Side-chain replacements in an antibody Fv against a bacterial DUF3703 protein

The target is a bacterial DUF3703 domain-containing protein: MNHDDGSTLTARILEELTLSDLLVESGDLNLAFHHLERAHVLGQASTYQHTRIHWRMLKIAVKQHSAREIWGQIIRIIGASTKTPFGIYPKGNTGRADVWFFKTMPIPEDLQKILAGK

The starting antibody Fv is: VH: EVQLVESGGGLVQPGRSLRLSCTASGFSIRFLAMSWVRQAPGKGLEWVAEILSKKHNYHTEYAESVKGRFTISRDDSKSIVYLQMNSLRTEDTALYYCTRDLNDFIDELIPRFTFMDVWGKGTTVTVSS VL: DIQMTQSPSSVSASVGDRVTITCRASQSISDKLNWYQQKPGKAPKLLIYAADILLSGVPSRFSGSGSGTDFTLTISSLQPEDFASYFCQQTLTRRSTFGGGTKVEME

Modelled complex:
Amino acid sequence: MNHDDGSTLTARILEELTLSDLLVESGDLNLAFHHLERAHVLGQASTYQHTRIHWRMLKIAVKQHSAREIWGQIIRIIGASTKTPFGIYPKGNTGRADVWFFKTMPIPEDLQKILAGK
Amino acid sequence: EVQLVESGGGLVQPGRSLRLSCTASGFSIRFLAMSWVRQAPGKGLEWVAEILSKKHNYHTEYAESVKGRFTISRDDSKSIVYLQMNSLRTEDTALYYCTRDLNDFIDELIPRFTFMDVWGKGTTVTVSS
Amino acid sequence: DIQMTQSPSSVSASVGDRVTITCRASQSISDKLNWYQQKPGKAPKLLIYAADILLSGVPSRFSGSGSGTDFTLTISSLQPEDFASYFCQQTLTRRSTFGGGTKVEME
């Protein structure tokens, strides 16, 4: 079970999701997706967060009419719900379809601080 | 694509009024807060006014220096934000920017976060005898 | 209202230098601070929000730090396009305030 106790990490994930939702409603879908990428990096360890972030990415991909992104997000929803509970996730991965599913990526410095609890 | 264009600036005498407009394109202002920020010649930035979206009842806030003289308003159907400036003073002389504000609030409009990610080019207001 | 004191008012630097700009708030503002860059004749551009979060597309040479009353913007290796003015903004309250600005100019 992922630890999701309302910590600084949870608060930052919520901020990124809120920013994404505002931008979706305003029609700025590319920037909205960027904030989901940041949320993805932060929320990979939580099955709930990991899965819900990919669901949001799928909804944006549908609005963008991007077949590649749509299929990538469907696959990632399955992977997040099945593999994250066992600790199987590529740290730092943005969650975008053009990034290989298992690719680990450097975590941006500001997100590293959040993940460390600082 | 995403842009804000201000208009309505000009030269006016002290005590007169002027109305600025800000037209948004490439995005909807309907769910977003919008602000005016001004910059006097050779000076720094000064926040002037903010208007929230319909979700927050179009609540407004003003800098103390303009409160009672300026009124911010919006027309979401036209994607326009207005700044009505009354009783203008020479210290109101500045370049006026319109901004798109990304924000969220807790409780009674206490900001959880806020920042201005899109700015217009500005419109110049000169108040001089 | 919360006063923001920004220093230095100007700095002369060369390409490749590390540049540090500070901003001090008159009271604790937690992490509610943004940084903007403004080039001559242009509108400000948001670089950093919440003290240390880089906006999309901002180069990684920019970093922000601080909490409470003291905040820092650092450019790790100054580039020719970084000569500009920089402003901090507190957002603890809706009646936000900006710092006085720091001009970074070529030595």
């Amino acid at each position: 079970m992922n630890h999701d106790d309302g910590s600084t990490l949870t608060a930052r994930i919520l901020e990124e999701l809120t920013l994404s939702d505002l931008l979706v409603e305003s029609g700025d879908l590319n920037l909205a997706f960027h904030h989901l990428e940041r949320a993805h990096v932060l929320g990979q360890a939580s099955t709930y967060q990991h899965t819900r972030i990919h669901w949001r990415m799928l909804k944006i991909a549908v609005k963008q009419h991007s077949a590649r992104e749509i299929w990538g997000q469907i696959i990632r929803i399955i992977g997040a719900s099945t593999k994250t509970p066992f600790g199987i996730y590529p740290k730092g991965n943005t969650g975008r379809a053009d990034v290989w599913f298992f690719k680990t990526m450097p975590i941006p410095e500001d997100l590293q601080k959040i993940l460390a609890g600082k | 694509e995403v842009q804000l264009v201000e208009s309505g600036g000009g030269l006016v005498q002290p005590g007169r009024s002027l109305r600025l407009s800000c037209t948004a394109s490439g995005f909807s202002i309907r769910f977003l807060a919008m602000s005016w920020v001004r910059q006097a010649p050779g000076k720094g930035l000064e926040w002037v006014a903010e208007i929230l979206s319909k979700k927050h009842n179009y609540h407004t806030e003003y800098a103390e220096s303009v409160k009672g003289r300026f009124t911010i308003s919006r027309d979401d159907s036209k994607s326009i934000v207005y700044l009505q400036m009354n009783s203008l003073r020479t210290e109101d002389t500045a370049l006026y920017y319109c901004t798109r504000d990304l924000n969220d609030f807790i409780d009674e409009l206490i900001p959880r976060f806020t920042f201005m990610d899109v700015w217009g080019k500005g419109t110049t207001v000169t108040v001089s005898s | 209202d919360i006063q923001m004191t920004q220093s230095p008012s100007s700095v002369s630097a060369s390409v490749g230098d590390r540049v540090t700009i500070t901003c001090r708030a008159s009271q604790s503002i937690s992490d509610k601070l943004n940084w903007y860059q403004q080039k001559p004749g242009k509108a400000p551009k948001l670089l950093i929000y919440a003290a240390d979060i880089l906006l999309s597309g901002v180069p990684s040479r920019f970093s922000g730090s601080g909490s409470g009353t003291d905040f820092t913007l650092t450019i790790s290796s100054l580039q020719p396009e970084d000569f500009a003015s920089y402003f901090c903004q507190q957002t603890l309250t809706r009646r936000s305030t900006f710092g006085g600005g720091t001009k970074v100019e070529m030595e």

The site is mostly helical, with exposed leucines among polar and charged residues. In the starting design, CDR-H3 covers the target's Thr18, Leu19 and Leu23, CDR-H1 meets its Leu22, Glu25 and Ser26, and VL reaches its Arg12, Glu16 and His34. Antibody residues are marked VH or VL, and unmarked residues belong to the target. Numbering is sequential along each chain and follows no antibody scheme.

All structures and changes in binding here come from computation, not experiment. Each design is made from and compared with the best so far, called the parent.

VH Phe113 in CDR-H3 rests against the target's Glu15, Thr18 and Leu19. How does VH F113R compare with the parent in affinity? It is predicted to fall far short, and is dropped. No reliable bound arrangement emerges, so its contacts are unknown. A flexible, charged side chain is probably a poor substitute for a ring covering a partly nonpolar surface.

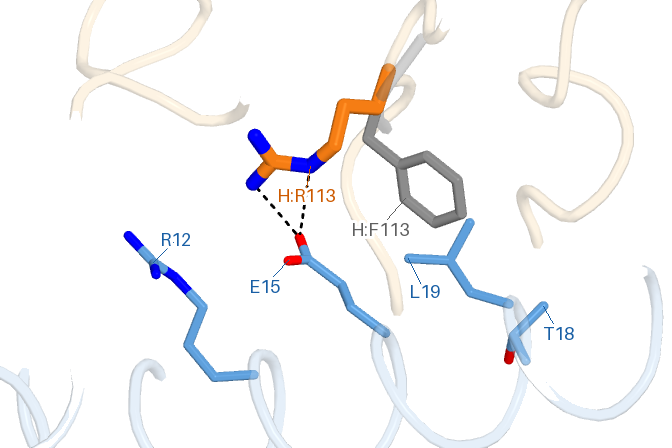
VH F113R, with the old side chain in gray, the new one in orange and target Arg12, Glu15, Thr18 and Leu19 in blue. The close-ups each come from a single predicted structure, whose polar contacts are dashed; the text follows the consensus of the predictions, so the two can differ.

VL Ile53 in CDR-L2 touches the target's Arg12. Will the target be bound less tightly after VL I53L? No, about as tightly in the prediction, so the parent stays. Leucine keeps the Arg12 contact and adds one with Asp110. The two side chains share size and nonpolar character, which may be why the exchange matters so little.

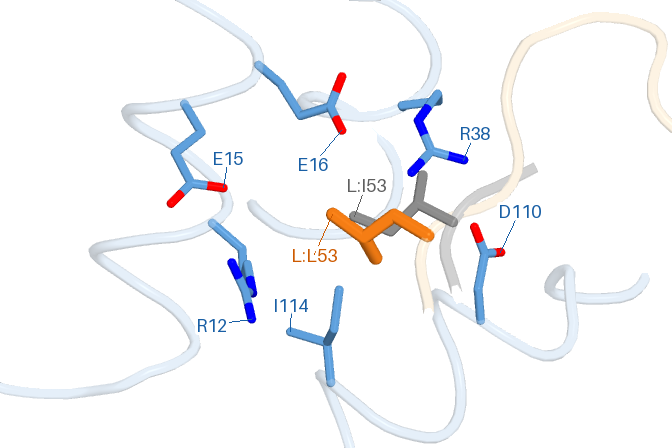
VL I53L with target Arg12, Glu15, Glu16, Arg38, Asp110 and Ile114.

VL Asp52, also in CDR-L2, only grazes the target's Arg12 and Asp110. Gain, loss or no change from VL D52R? Essentially no change in predicted binding, and aspartate stays. The new arginine puts its positive charge near that of Arg12. Tolerance of this reversal suggests a peripheral position where water screens the charges.

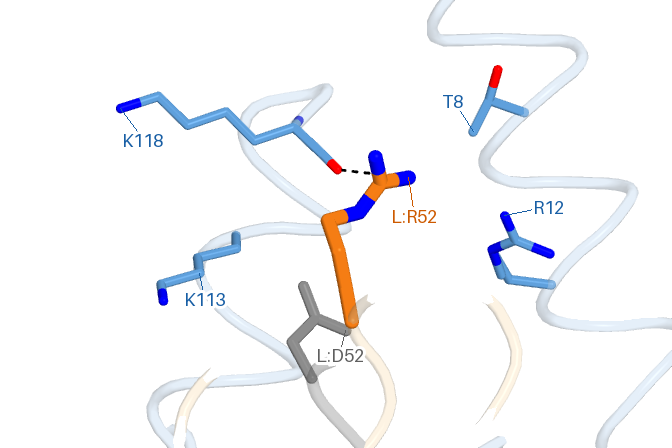
VL D52R with target Thr8, Arg12, Lys113 and Lys118.

VH F113D puts an acid in place of the ring lying on Glu15, Thr18 and Leu19. How does this design measure up to the parent? Its predicted binding is far weaker, and phenylalanine stays. The model again cannot place the antibody with confidence. Since both charges fare badly here, the likely common cause is the exchange of a nonpolar ring for a group that is costly to bury.

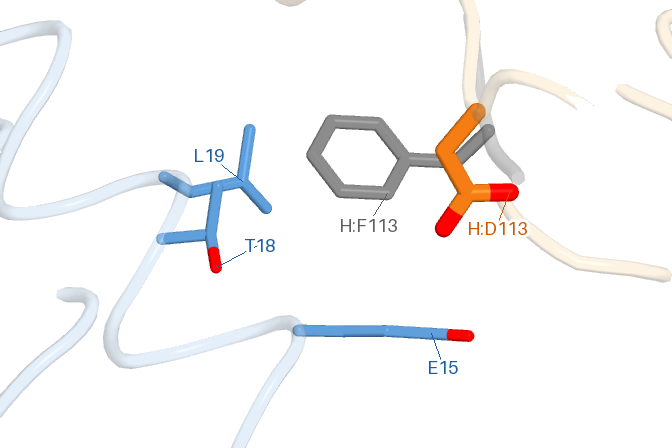
VH F113D laid onto the parent's pose, with target Glu15, Thr18 and Leu19.

VH Asp104 in CDR-H3 sits against the target's Thr18. Will VH D104V loosen binding? No, binding is predicted to tighten, and this design becomes the parent. Valine touches both Thr18 and Leu19. Nearby, VH Ile106 gains contacts with Leu14, Glu15 and Thr18, while VH Phe113 gives up Thr18 and Leu19. Removing a negative charge near Glu15 and supplying a nonpolar side chain plausibly lets the loop settle better along the helix.

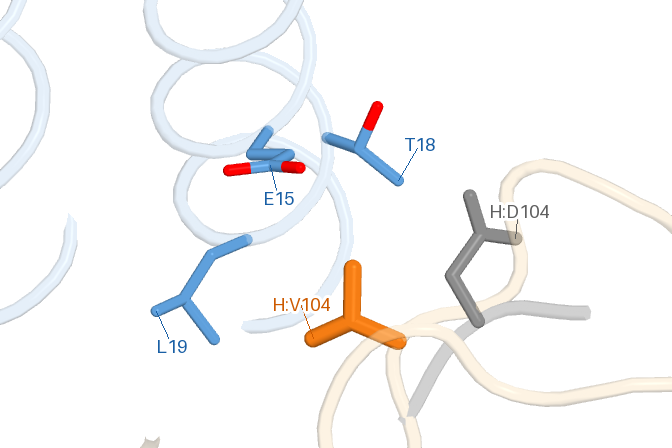
VH D104V with target Glu15, Thr18 and Leu19.

In this parent, VL Ile53 still leans on Arg12. Does VL I53L now bring a gain, a loss or no change? No appreciable change is predicted, and the design is set aside. Leucine only brushes Arg38, Asp110 and Ile114. The backbone of VL Leu54 gains a hydrogen bond to Asp110, and VH Leu102 reaches Leu22, but these additions may merely offset the lost Arg12 contact.

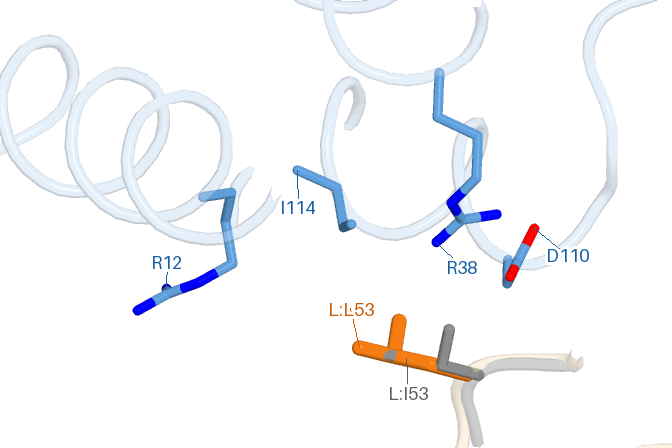
VL I53L with target Arg12, Arg38, Asp110 and Ile114.

VH Phe31 in CDR-H1 lies against Glu25, and VL Ile53 against Arg12. How does VH F31A/VL I53L compare with the parent? It comes out ahead in predicted affinity, and both replacements are carried forward. Alanine still touches Glu25, the new leucine touches Asp110, and the VL Leu54 backbone again bonds to Asp110. Because VL I53L alone is neutral on the same parent, the gain probably comes from VH F31A, by itself or through the pairing. A bulky ring may fit poorly beside the charged Glu25.

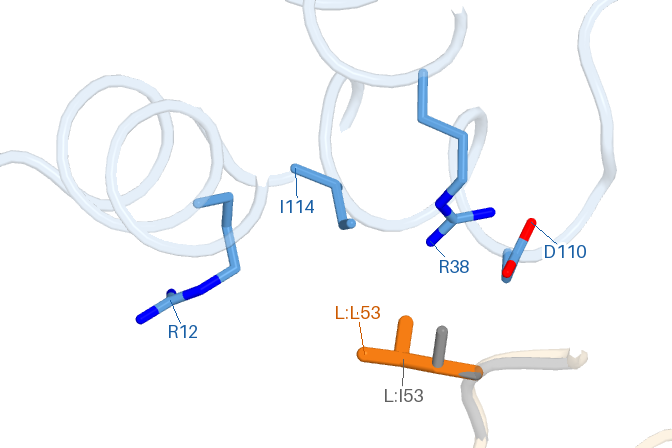
VL I53L, one of the paired replacements, with target Arg12, Arg38, Asp110 and Ile114.

VH Arg112 in CDR-H3 lies along Glu15 and forms a salt bridge with it, although it is also near the positive Arg12. Will the target be held less tightly after VH R112E? Yes, weaker binding is predicted, and arginine stays. The glutamate faces Glu15 with a like charge. VL Asp31 gains a salt bridge with Arg12 and VL Tyr49 a contact with Leu19, but these apparently cannot make up for turning an attraction into a repulsion.

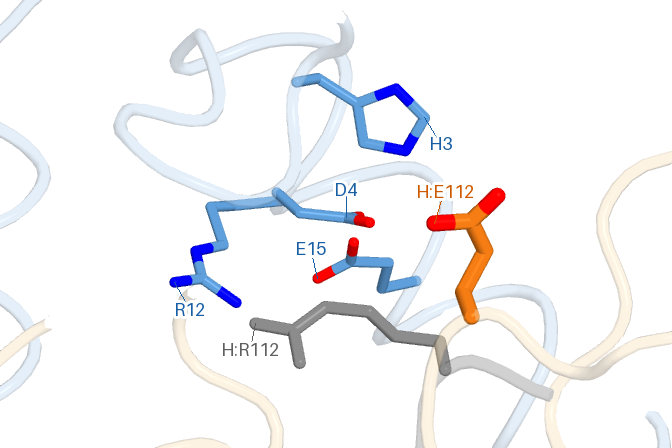
VH R112E with target His3, Asp4, Arg12 and Glu15.

VL Leu55 in CDR-L2 has no consistent contact with the target. Gain, loss or no change from VL L55H? A predicted gain, making this design the parent. Histidine rests against the target's Leu31. Its flat ring probably extends the interface onto this nonpolar side chain, while its nitrogens can tolerate exposure to water.

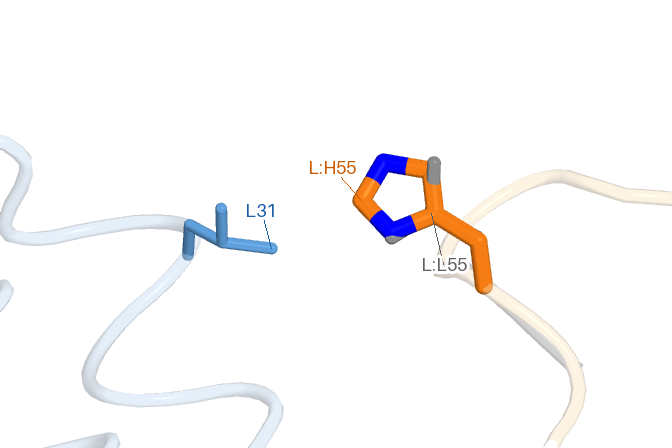
VL L55H with target Leu31.

VH Asn103 in CDR-H3 makes only glancing contact with Leu22. Where does VH N103W stand against the parent? It matches the parent closely in predicted affinity and is not kept. Tryptophan also just skims Leu22, and VH Phe113 loses a Leu19 contact that it has regained in this parent. The position seems to offer little target surface for a larger side chain to cover.

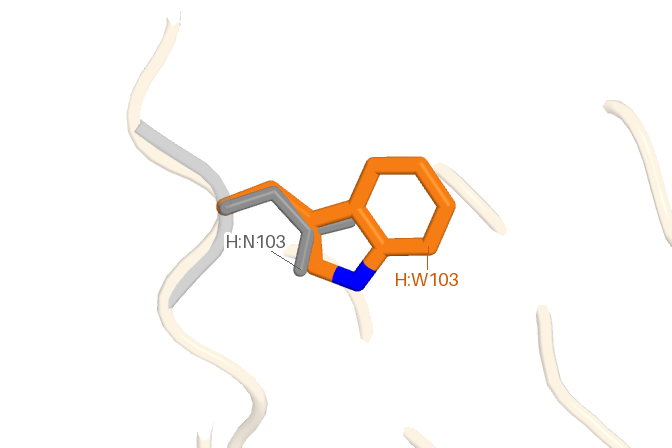
VH N103W, with no target residue near enough to be drawn.

VH Ala31 touches the target's Glu25. Will binding weaken with VH A31I? No, it is expected to remain about as tight, and alanine stays. Isoleucine reaches Leu22, Glu25 and Ser26, and VH Arg30 gains a salt bridge with Glu25, while VH Leu102 loses Leu19. These changes may cancel, as added contacts need not improve the overall fit.

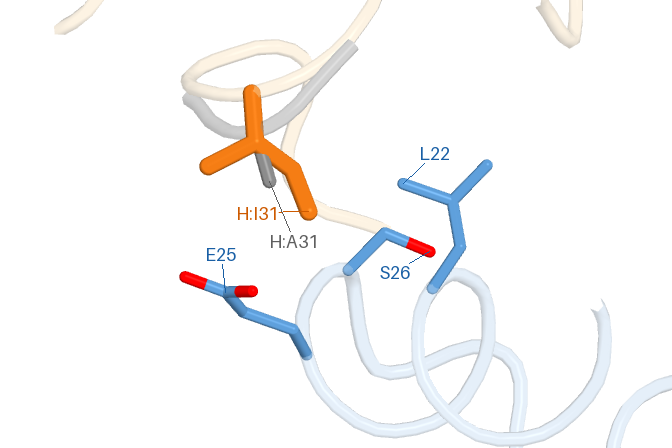
VH A31I with target Leu22, Glu25 and Ser26.

VH Ile106 in CDR-H3 covers Leu14, Glu15 and Thr18. Is VH I106L a gain, a loss or neither? Neither, by the prediction, so the parent is retained. Leucine meets the same residues, suggesting that this patch accepts a nonpolar side chain of this size with either branching pattern.

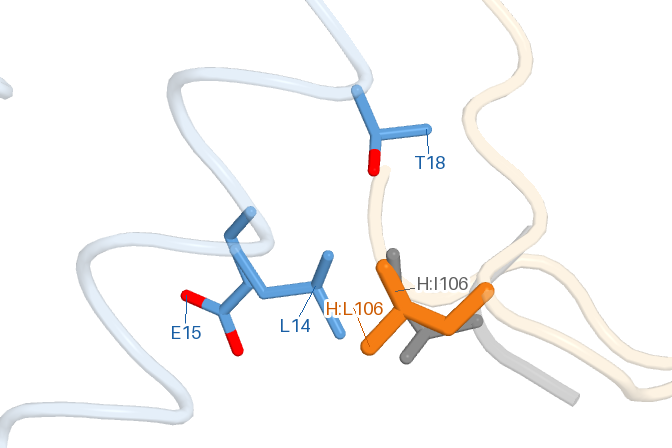
VH I106L with target Leu14, Glu15 and Thr18.

VH Leu32 in CDR-H1 contacts Leu22 and Ser26, while VH Arg112 pairs with Glu15. How does VH L32M/R112H compare with the parent? It falls short in predicted affinity, and neither replacement is kept. Methionine holds the old contacts and adds Leu23. Histidine still touches Glu15, with a hydrogen bond in place of the salt bridge. Elsewhere, VH Leu102 gains Leu22 and VH Ile106 loses Thr18. Losing the salt bridge is a plausible cause, in line with VH R112E, but neither replacement is tested alone.

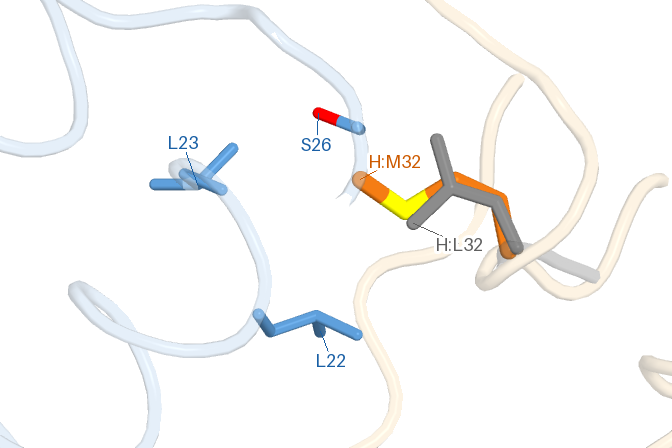
VH L32M with target Leu22, Leu23 and Ser26.

In CDR-H3, VH Val104 lies on Thr18 and Leu19, and VH Phe115 also meets Leu19. Will the target be bound less tightly after VH V104N/F115M? Yes, far less tightly in the prediction, and the parent stays. Asparagine touches Glu15 and Thr18 but not Leu19, while methionine keeps its Leu19 contact. VH Ile106 loses Leu14, Glu15 and Thr18. A salt bridge from VL Asp31 to Arg12 and a hydrogen bond from VL Tyr49 to Glu16 return. This resembles the starting interface, suggesting that a polar residue at VH 104 undoes the loop's fit, though the missing ring at VH 115 may also contribute.

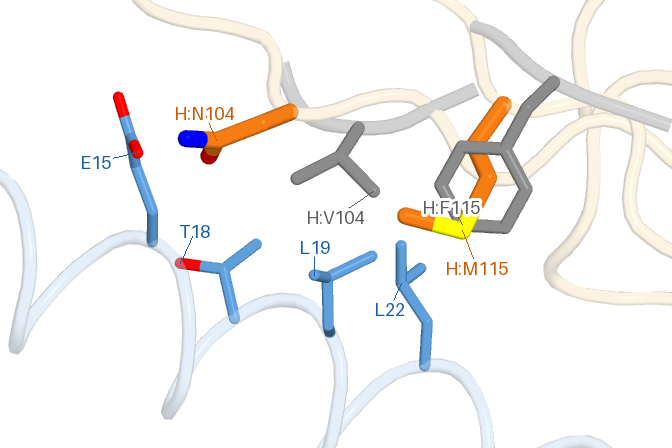
VH V104N/F115M with target Glu15, Thr18, Leu19 and Leu22.

VH A31P puts proline in place of the CDR-H1 alanine beside Glu25. Gain, loss or no change? Predicted binding is about the same, and alanine stays. Proline touches Glu25 and Ser26, while VH Phe113 loses Leu19. With alanine, isoleucine and proline all comparable, avoiding the large ring seems to matter more here than any particular contact.

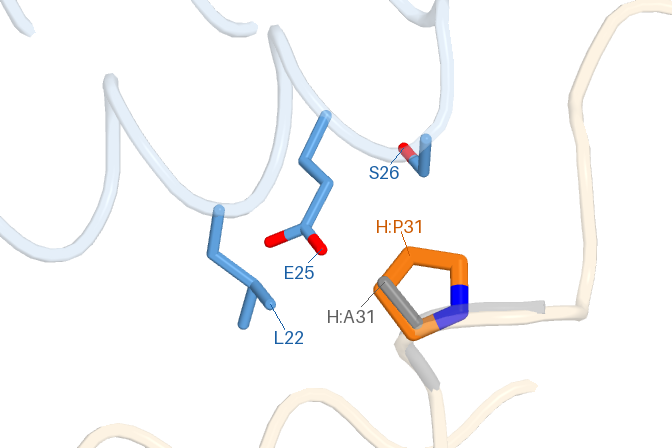
VH A31P with target Leu22, Glu25 and Ser26.

The best design overall carries VH F31A/D104V and VL I53L/L55H. It is predicted to bind far better than the start, with moderate confidence in its modelled interface.

Its sequence is: VH: EVQLVESGGGLVQPGRSLRLSCTASGFSIRALAMSWVRQAPGKGLEWVAEILSKKHNYHTEYAESVKGRFTISRDDSKSIVYLQMNSLRTEDTALYYCTRDLNVFIDELIPRFTFMDVWGKGTTVTVSS VL: DIQMTQSPSSVSASVGDRVTITCRASQSISDKLNWYQQKPGKAPKLLIYAADLLHSGVPSRFSGSGSGTDFTLTISSLQPEDFASYFCQQTLTRRSTFGGGTKVEME

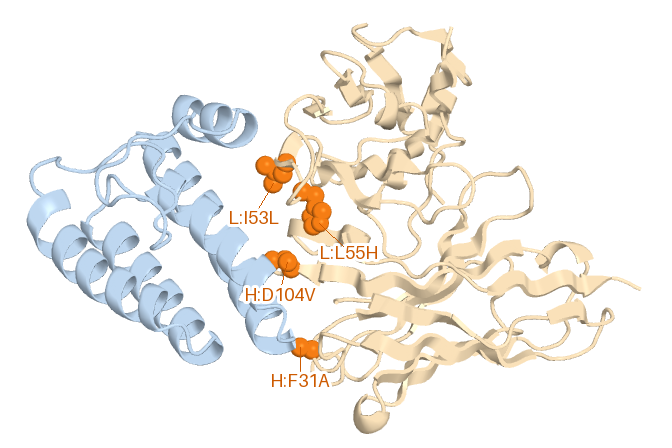
The whole final complex, with the target in pale blue, the antibody in pale orange and the side chains of VH F31A/D104V and VL I53L/L55H as orange spheres.

The predictions favor a nonpolar CDR-H3 surface over the target helix from Leu14 to Leu23. VH Leu102, VH Val104, VH Phe113 and VH Phe115 gather around Leu19, and either isoleucine or leucine at VH 106 covers Leu14, Glu15 and Thr18. Polar contacts border this core: arginine is favored at VH 112 for its salt bridge to Glu15, while VH Arg100 pairs with Asp28 and VH Ser28 makes a backbone hydrogen bond with Ser26, although those two positions are never varied.

Around the edge, the predictions favor a compact or aliphatic residue at VH 31, beside the contact of VH Leu32 with Leu22, and histidine at VL 55 against the target's Leu31. VL 52, VL 53 and VH 103 appear indifferent to the single replacements tried. The choices to avoid, on these predictions, are a charge at VH 113, an acid at VH 104 or VH 112, probably phenylalanine at VH 31, and the pairs VH L32M/R112H and VH V104N/F115M.